The target is a DUF302 domain-containing protein from Ktedonobacterales.

Target sequence: MSPSEQQVLVDHVVVETTQSFERVTEAFEGQIGRKGHEAYQNVVTSSRTLEEFTQGIEQLLGSSEFMEFLALDHGAWFSRLVHPLKAKLYIIGNPLIAQHFEKYSAQAGLYVPIRVLLYENARGNTCLSYDRPSSLLQVCAVTEEEFVQTAADLDQKVAHLVQKAASQIR

Starting minibinder sequence: SLEELKKKLKKELLKIFRKLKKIQKIINELEYPVLQAILSAQAKGESPETVKALEDILEVLYDEDDEVEAAIEEVNDAIDALK

Predicted complex (target, then binder):
Amino acid sequence: MSPSEQQVLVDHVVVETTQSFERVTEAFEGQIGRKGHEAYQNVVTSSRTLEEFTQGIEQLLGSSEFMEFLALDHGAWFSRLVHPLKAKLYIIGNPLIAQHFEKYSAQAGLYVPIRVLLYENARGNTCLSYDRPSSLLQVCAVTEEEFVQTAADLDQKVAHLVQKAASQIR
Amino acid sequence: SLEELKKKLKKELLKIFRKLKKIQKIINELEYPVLQAILSAQAKGESPETVKALEDILEVLYDEDDEVEAAIEEVNDAIDALK
């Protein structure tokens, strides 16, 4: 069986701010639930019903309705061994949102949870970058209204998280 | 019994937690349109008074969001104390 290949058009979003990398990461992290992978796994293994799972996940979410599944600090080793680099990748999501994609297409699991990269550019400014979820999820070819509306809502939630973290109002 | 009281208290605290999360969701969802209104008003050259009024509203929403988050933490601490 041969692989199938296709090009996919992605909406790539970058928000740039003059706020420091450290201030923007603090503002970003303060909006997401950061209880850790073990806390998530405990909810998965201990829940006997969808209601118990929902309650467990709700306790893991931040004010943005996202939780962190992984954070990779690219600069932690790179700055020490190569050259200065401020870049941190976050894998964030919400299983209570993801279910509305995955029940229609398992392929959605490639793109939820989502990736957001925070980094300092050559000007010394902080950037928050991500690929718009709805553009990525088009590969699933699902036209059901629930799927489409959930993708639009997810686009707005990540835009809000990113723009609030970049905001100079605080 | 003590164990029955703990179960009842935990159940009621979880109800309070859910209500607080619903309030936080409402506040959080209002923040984005106000932020977009500020950006639009600035781009259109709206009066400083209009921009300031919107900024004051956003600051209230951010303050209320923080207060609700603090309340959520207190409820979670109380739930943890019953384990």

All structures and outcomes here are model predictions, and none has been checked by experiment.

What happens when the binder's second helix takes Y to E at position 62 and D to W at position 66? In the starting design, the first parent, Y62 lies against target K164, I169 and R170, with a backbone hydrogen bond to R170. Binder D66 forms a salt bridge with that arginine.

Result: Predicted binding is greatly reduced, and the parent stays. The mutant cannot be placed reliably on the target. Losing both an aromatic surface and a charge pair may be responsible, but their effects cannot be separated.

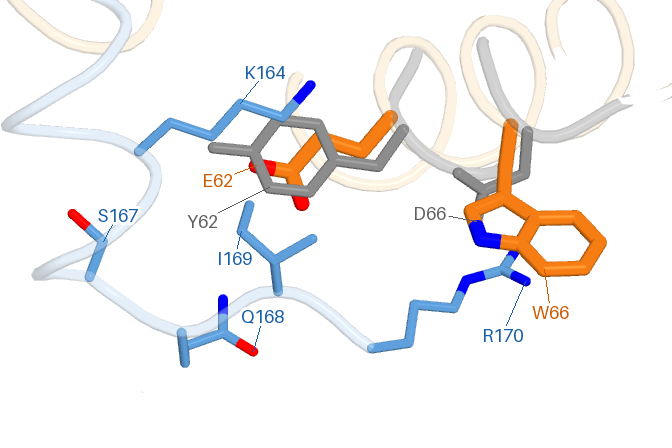
Y to E at position 62 and D to W at position 66 near target K164, I169 and R170, with old side chains gray, new ones orange and target residues blue. Here and below, any dashes link polar atoms that lie close in one sampled model; only those that persist from model to model count as bonds in the text.

What about K to E at position 21, in the first helix? The binder's lysine donates a hydrogen bond to the backbone of target L61.

Result: This mutation is expected to reduce affinity sharply and is dropped. No dependable bound arrangement emerges. Glutamate cannot donate that bond, and target E58 may repel it.

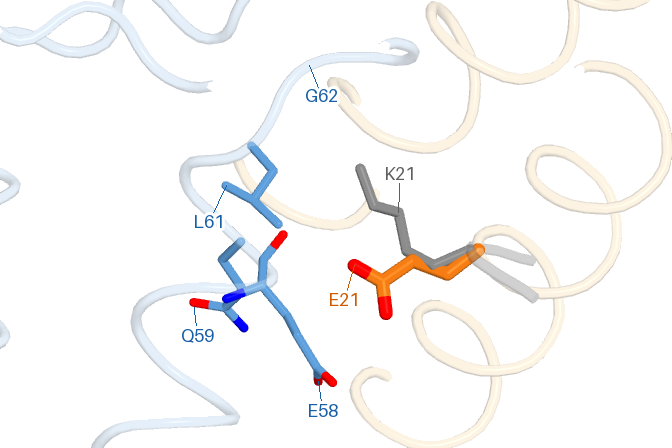
K to E at position 21, beside target E58 and L61.

How does the binder fare with F to M at position 17 and E to D at position 55? Its F17 rests on target E58 and Q59, and its E55 on target I169.

Result: Predicted binding is reduced, so neither is kept. The methionine only grazes target Q59, and the shorter aspartate finds no lasting contact. Thinner packing at either site could explain the loss.

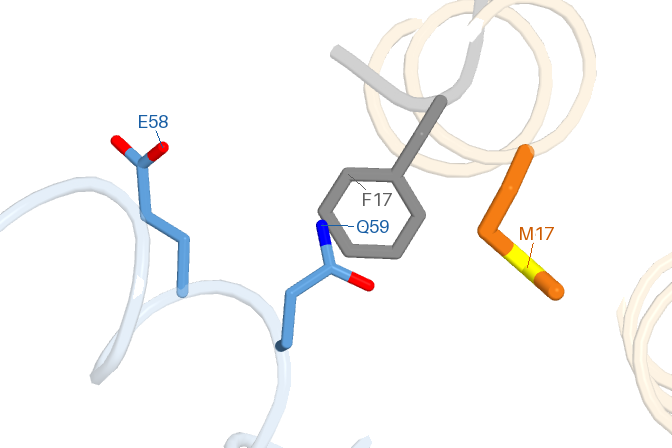
F to M at position 17, with target E58 and Q59.

What follows from Q to H at position 24? This first-helix glutamine sits against S63 in a target loop.

Result: Predicted binding is reduced by a wide margin, and the parent stands. With no trustworthy placement, contacts cannot explain why, though a rigid ring may fit poorly where a flexible amide lay.

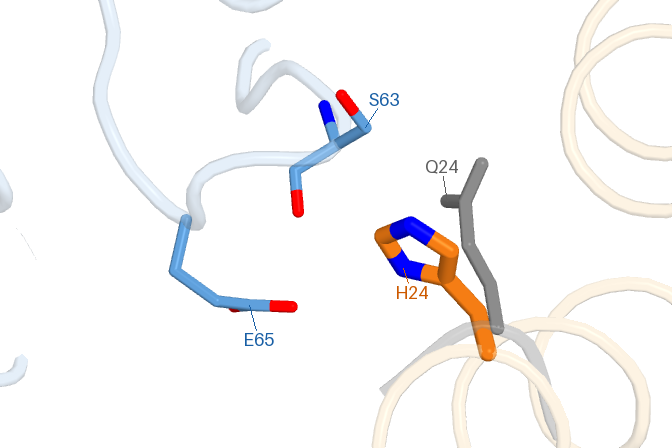
Q to H at position 24, near target S63 and E65.

Does E to D at position 31 make a difference? Binder E31, in the first helix, leans on target H160 and pairs with target K164.

Result: The mutation is expected to reduce affinity and is discarded. The aspartate keeps the salt bridge and hydrogen-bonds to target H160, but binder N28 loses its bond to that histidine, and binder Y32 leaves target Q156 and A159. The shorter acid may disturb its neighbours' fit in reaching its partner.

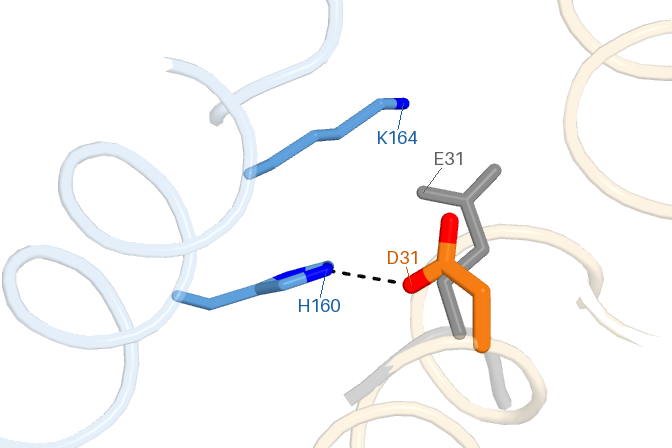
E to D at position 31, with target H160 and K164.

What does Y to Q at position 62 do? The binder's tyrosine contacts target K164, I169 and R170.

Result: Predicted binding is reduced, and tyrosine stays. Of those partners, glutamine retains only I169. Binder Y32 also parts from target A159, and binder Q36 from target Q163. The broad ring probably covers this patch better than a narrow polar chain.

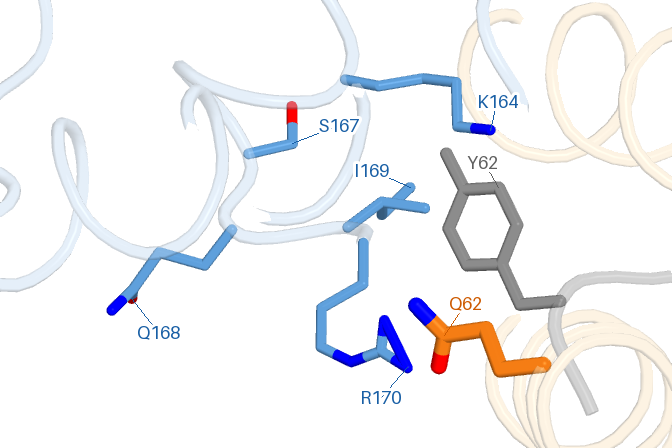
Y to Q at position 62, beside target K164, I169 and R170.

What if the first helix carries L to N at position 14 and K to S at position 25? Binder L14 brushes target Q59, while binder K25 pairs with target E65 but lies near the positive target K157.

Result: Predicted binding is essentially unchanged, and the parent is retained. The asparagine remains marginal, and the serine hydrogen-bonds to target E65. Relief from repulsion may offset the lost salt bridge, as may a new one between binder R18 and target E51.

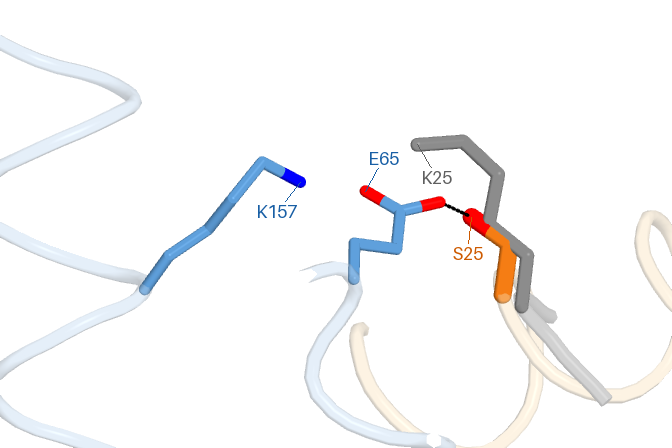
K to S at position 25, with target E65 and K157.

What is the effect of L to I at position 39? This first-helix leucine only just reaches target Q163.

Result: Expected affinity stays about level, and the mutation is not adopted. Isoleucine makes similarly faint contact, suggesting that branching matters little at this edge.

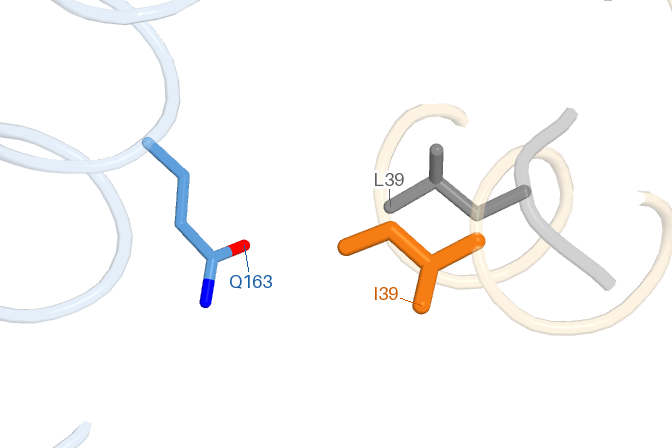
L to I at position 39, near target Q163.

How do N to M at position 28 and Y to L at position 32 act together? Binder N28 hydrogen-bonds to target H160, and binder Y32 spans Q156, A159 and H160 on a target helix.

Result: The pair is expected to reduce affinity and is set aside. Methionine settles on target S64, leucine reaches only target H160, and binder K25 loses its salt bridge to target E65. Both lost polar contacts and narrower coverage could contribute.

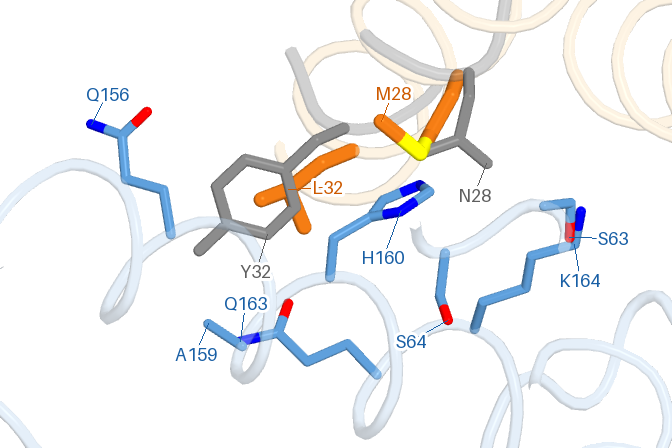
N to M at position 28 and Y to L at position 32, with target S64, Q156, A159 and H160.

What comes of Y to W at position 32 with D to N at position 80? The tyrosine lies along target Q156, A159 and H160, while the second-helix aspartate has no regular target partner.

Result: Predicted binding is improved, and this mutant becomes the parent. Tryptophan keeps the tyrosine's partners and adds target Q163. Binder E73 gains a salt bridge to target K35, although binder Y62 loses its backbone bond to target R170. The larger ring is a plausible cause, but neither mutation is tested alone.

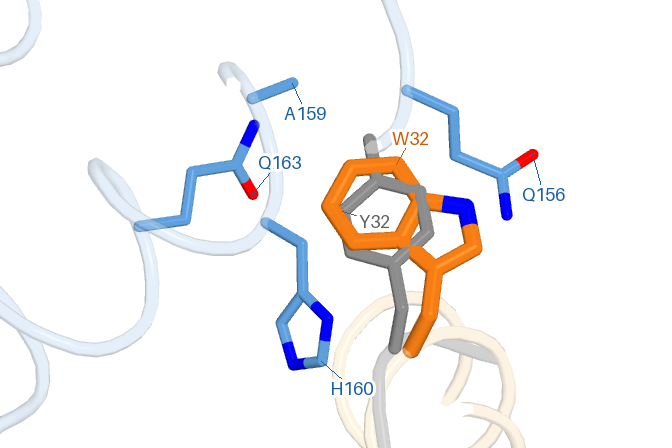
Y to W at position 32, against target Q156, A159, H160 and Q163.

What about L to M at position 58? This second-helix leucine nestles against target I169.

Result: Predicted binding is reduced, so leucine remains. Methionine still meets target I169, but binder E59 no longer does. Branched, less flexible leucine may seat this hydrophobic patch better.

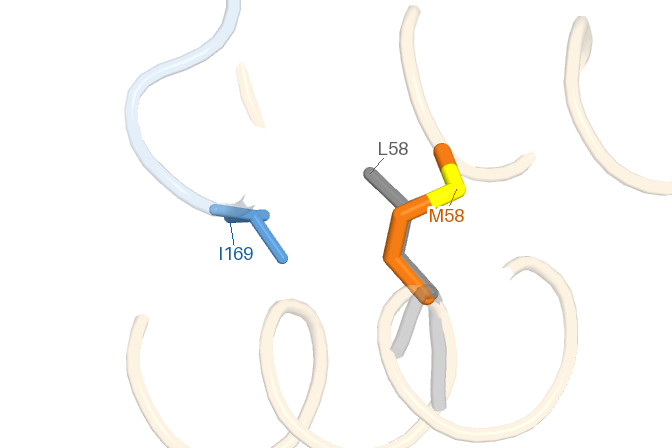
L to M at position 58, beside target I169.

What happens with E to Q at position 31 and D to G at position 66? These binder acids pair with target K164 and R170, respectively, and the glutamate also touches and hydrogen-bonds to target H160.

Result: Together they are expected to reduce affinity, and neither is carried forward. Glutamine hydrogen-bonds to target H160 and K164 but lacks the charge, while glycine makes no sustained contact. The missing salt bridges are a likely cause, and glycine may also loosen the helix.

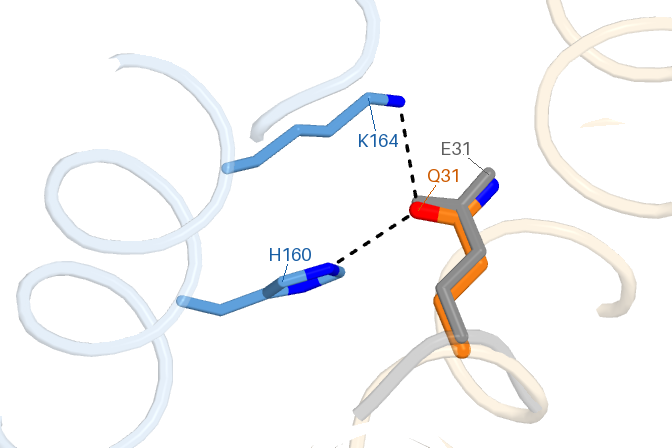
E to Q at position 31, with target H160 and K164.

How does L to W at position 14 fare? The binder's leucine makes only glancing contact with target Q59.

Result: The mutation is expected to enhance affinity and joins the parent. Tryptophan lies across target Q55 and Q59. Binder N76 gains hydrogen bonds to the side chain and backbone of target Q59, and binder N28 rests on target H160. The large ring probably reaches surface that leucine and asparagine leave uncovered.

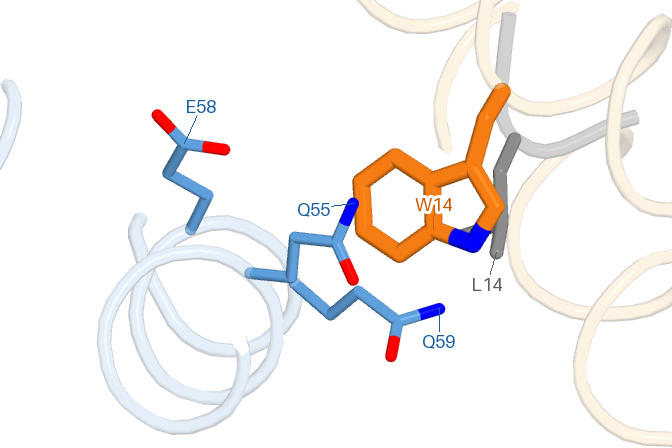
L to W at position 14, with target Q55, E58 and Q59.

What if E to D at position 31 comes with Q to F at position 36? Binder E31 engages target H160 and K164, and binder Q36 hydrogen-bonds to target Q163.

Result: Predicted binding is strongly reduced, and the parent holds. Aspartate keeps the salt bridge but loses target H160, phenylalanine finds no stable partner, and binder W32 slips from target Q156. The shorter acid was already unfavorable in an earlier parent, and removing the glutamine's bond may add to the cost.

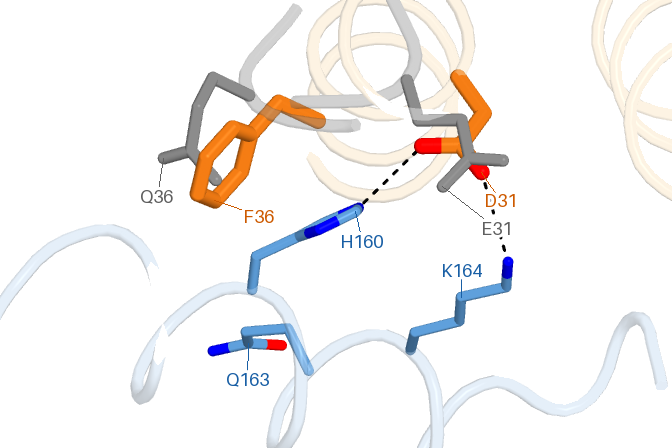
E to D at position 31 and Q to F at position 36, near target H160, Q163 and K164.

What do D to S at position 65 and E to Q at position 69 do in the second helix? Binder D65 forms a salt bridge with target K164, and binder E69 skims target G62 and S63.

Result: Predicted binding is improved, and both pass into the parent. Glutamine settles against target S63, while serine lightly touches target S63 and K164. Binder K21 gains a bond to the backbone of target E58, and binder K25 leaves target E65 and K157. Neutral side chains may suit the target loop better, but with salt bridges lost, the contacts do not fully explain the gain.

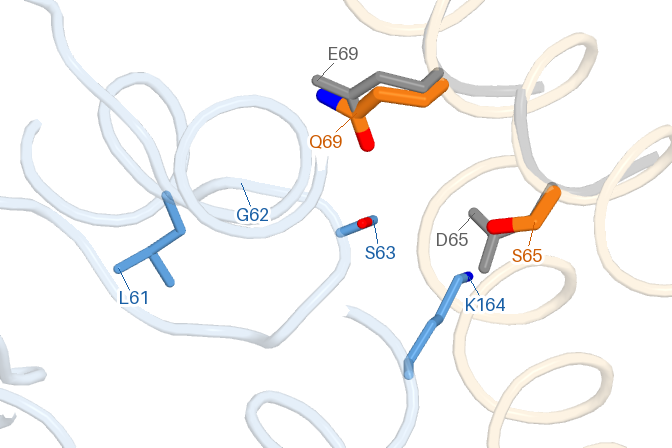
D to S at position 65 and E to Q at position 69, with target G62, S63 and K164.

How does the binder respond to F to H at position 17 with E to R at position 31? Its F17 covers target E58 and Q59, and its E31 meets target H160 and K164.

Result: This mutant is expected to reduce affinity greatly and is dropped. The histidine contacts only target E58, which loses its links to binder R18 and K21. Arginine keeps target H160 but brings positive charge near target K164. Repulsion and poorer packing could both contribute.

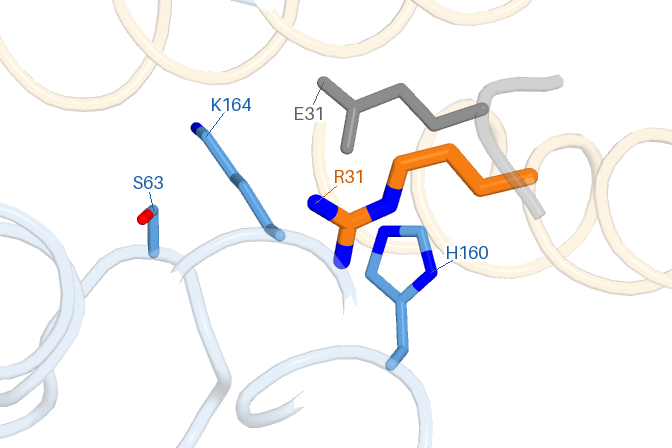
E to R at position 31, near target S63, H160 and K164.

What follows from R to H at position 18 and N to S at position 76? Binder R18 forms salt bridges with target E51 and E58, while binder N76 lies against target Q59, bonding to its side chain and backbone.

Result: Predicted binding is roughly unchanged, and the parent is kept. Histidine hydrogen-bonds to target E58 and serine to target Q59, while binder E73 loses its salt bridge to target K35. The hydrogen bonds, with new packing of binder E31 against target K164, may compensate.

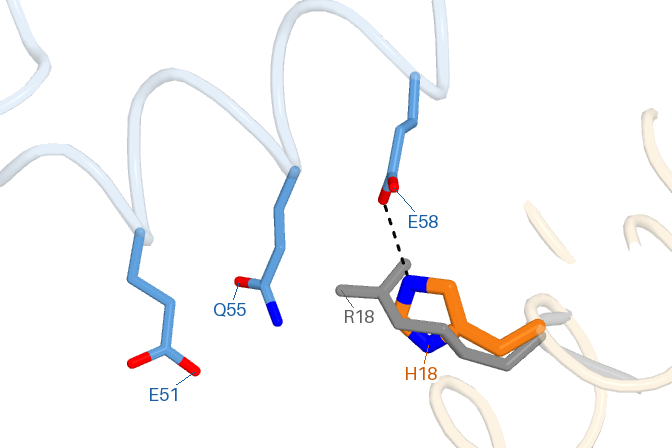
R to H at position 18, with target E51, Q55 and E58.

The best design overall carries L to W at position 14, Y to W at position 32, D to S at position 65, E to Q at position 69 and D to N at position 80. Its predicted binding is greatly improved over the start, and its interface is modelled with confidence.

Final sequence: SLEELKKKLKKELWKIFRKLKKIQKIINELEWPVLQAILSAQAKGESPETVKALEDILEVLYDESDEVQAAIEEVNDAINALK

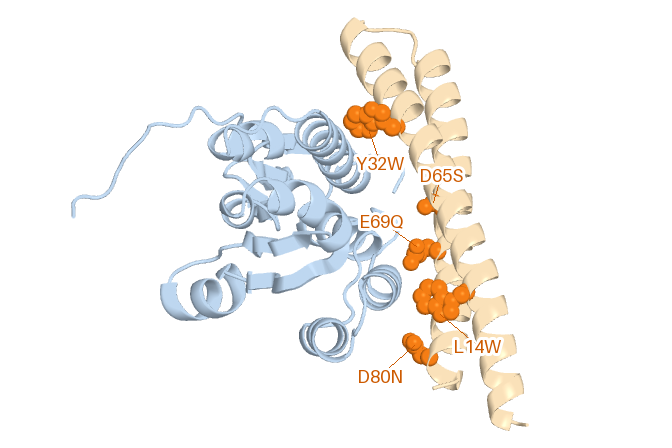
The whole final complex, with the target pale blue, the binder pale orange and side chains that differ from the start as orange spheres.

For this target, the predictions favor broad aromatic side chains on the binder: W14 and F17 around target Q59, W32 along the target helix from Q156 to Q163, and Y62, with L58 beside it, at target I169. They also favor binder K21 as a donor to the target backbone, Q24 against target S63, and a full-length glutamate at binder position 31 for target H160 and K164. On the evidence of paired mutations only, they lean toward neutral S65 and Q69, hydrogen-bonding N28 and Q36, and an acid at position 66 facing target R170. Binder positions 18, 25, 39 and 76 tolerate the substitutions tried. The predictions argue against trimming the aromatic contacts, reversing the charge at binder position 21, placing histidine at 24 or methionine at 58, and shortening the acid at 31 or, probably, giving up its negative charge.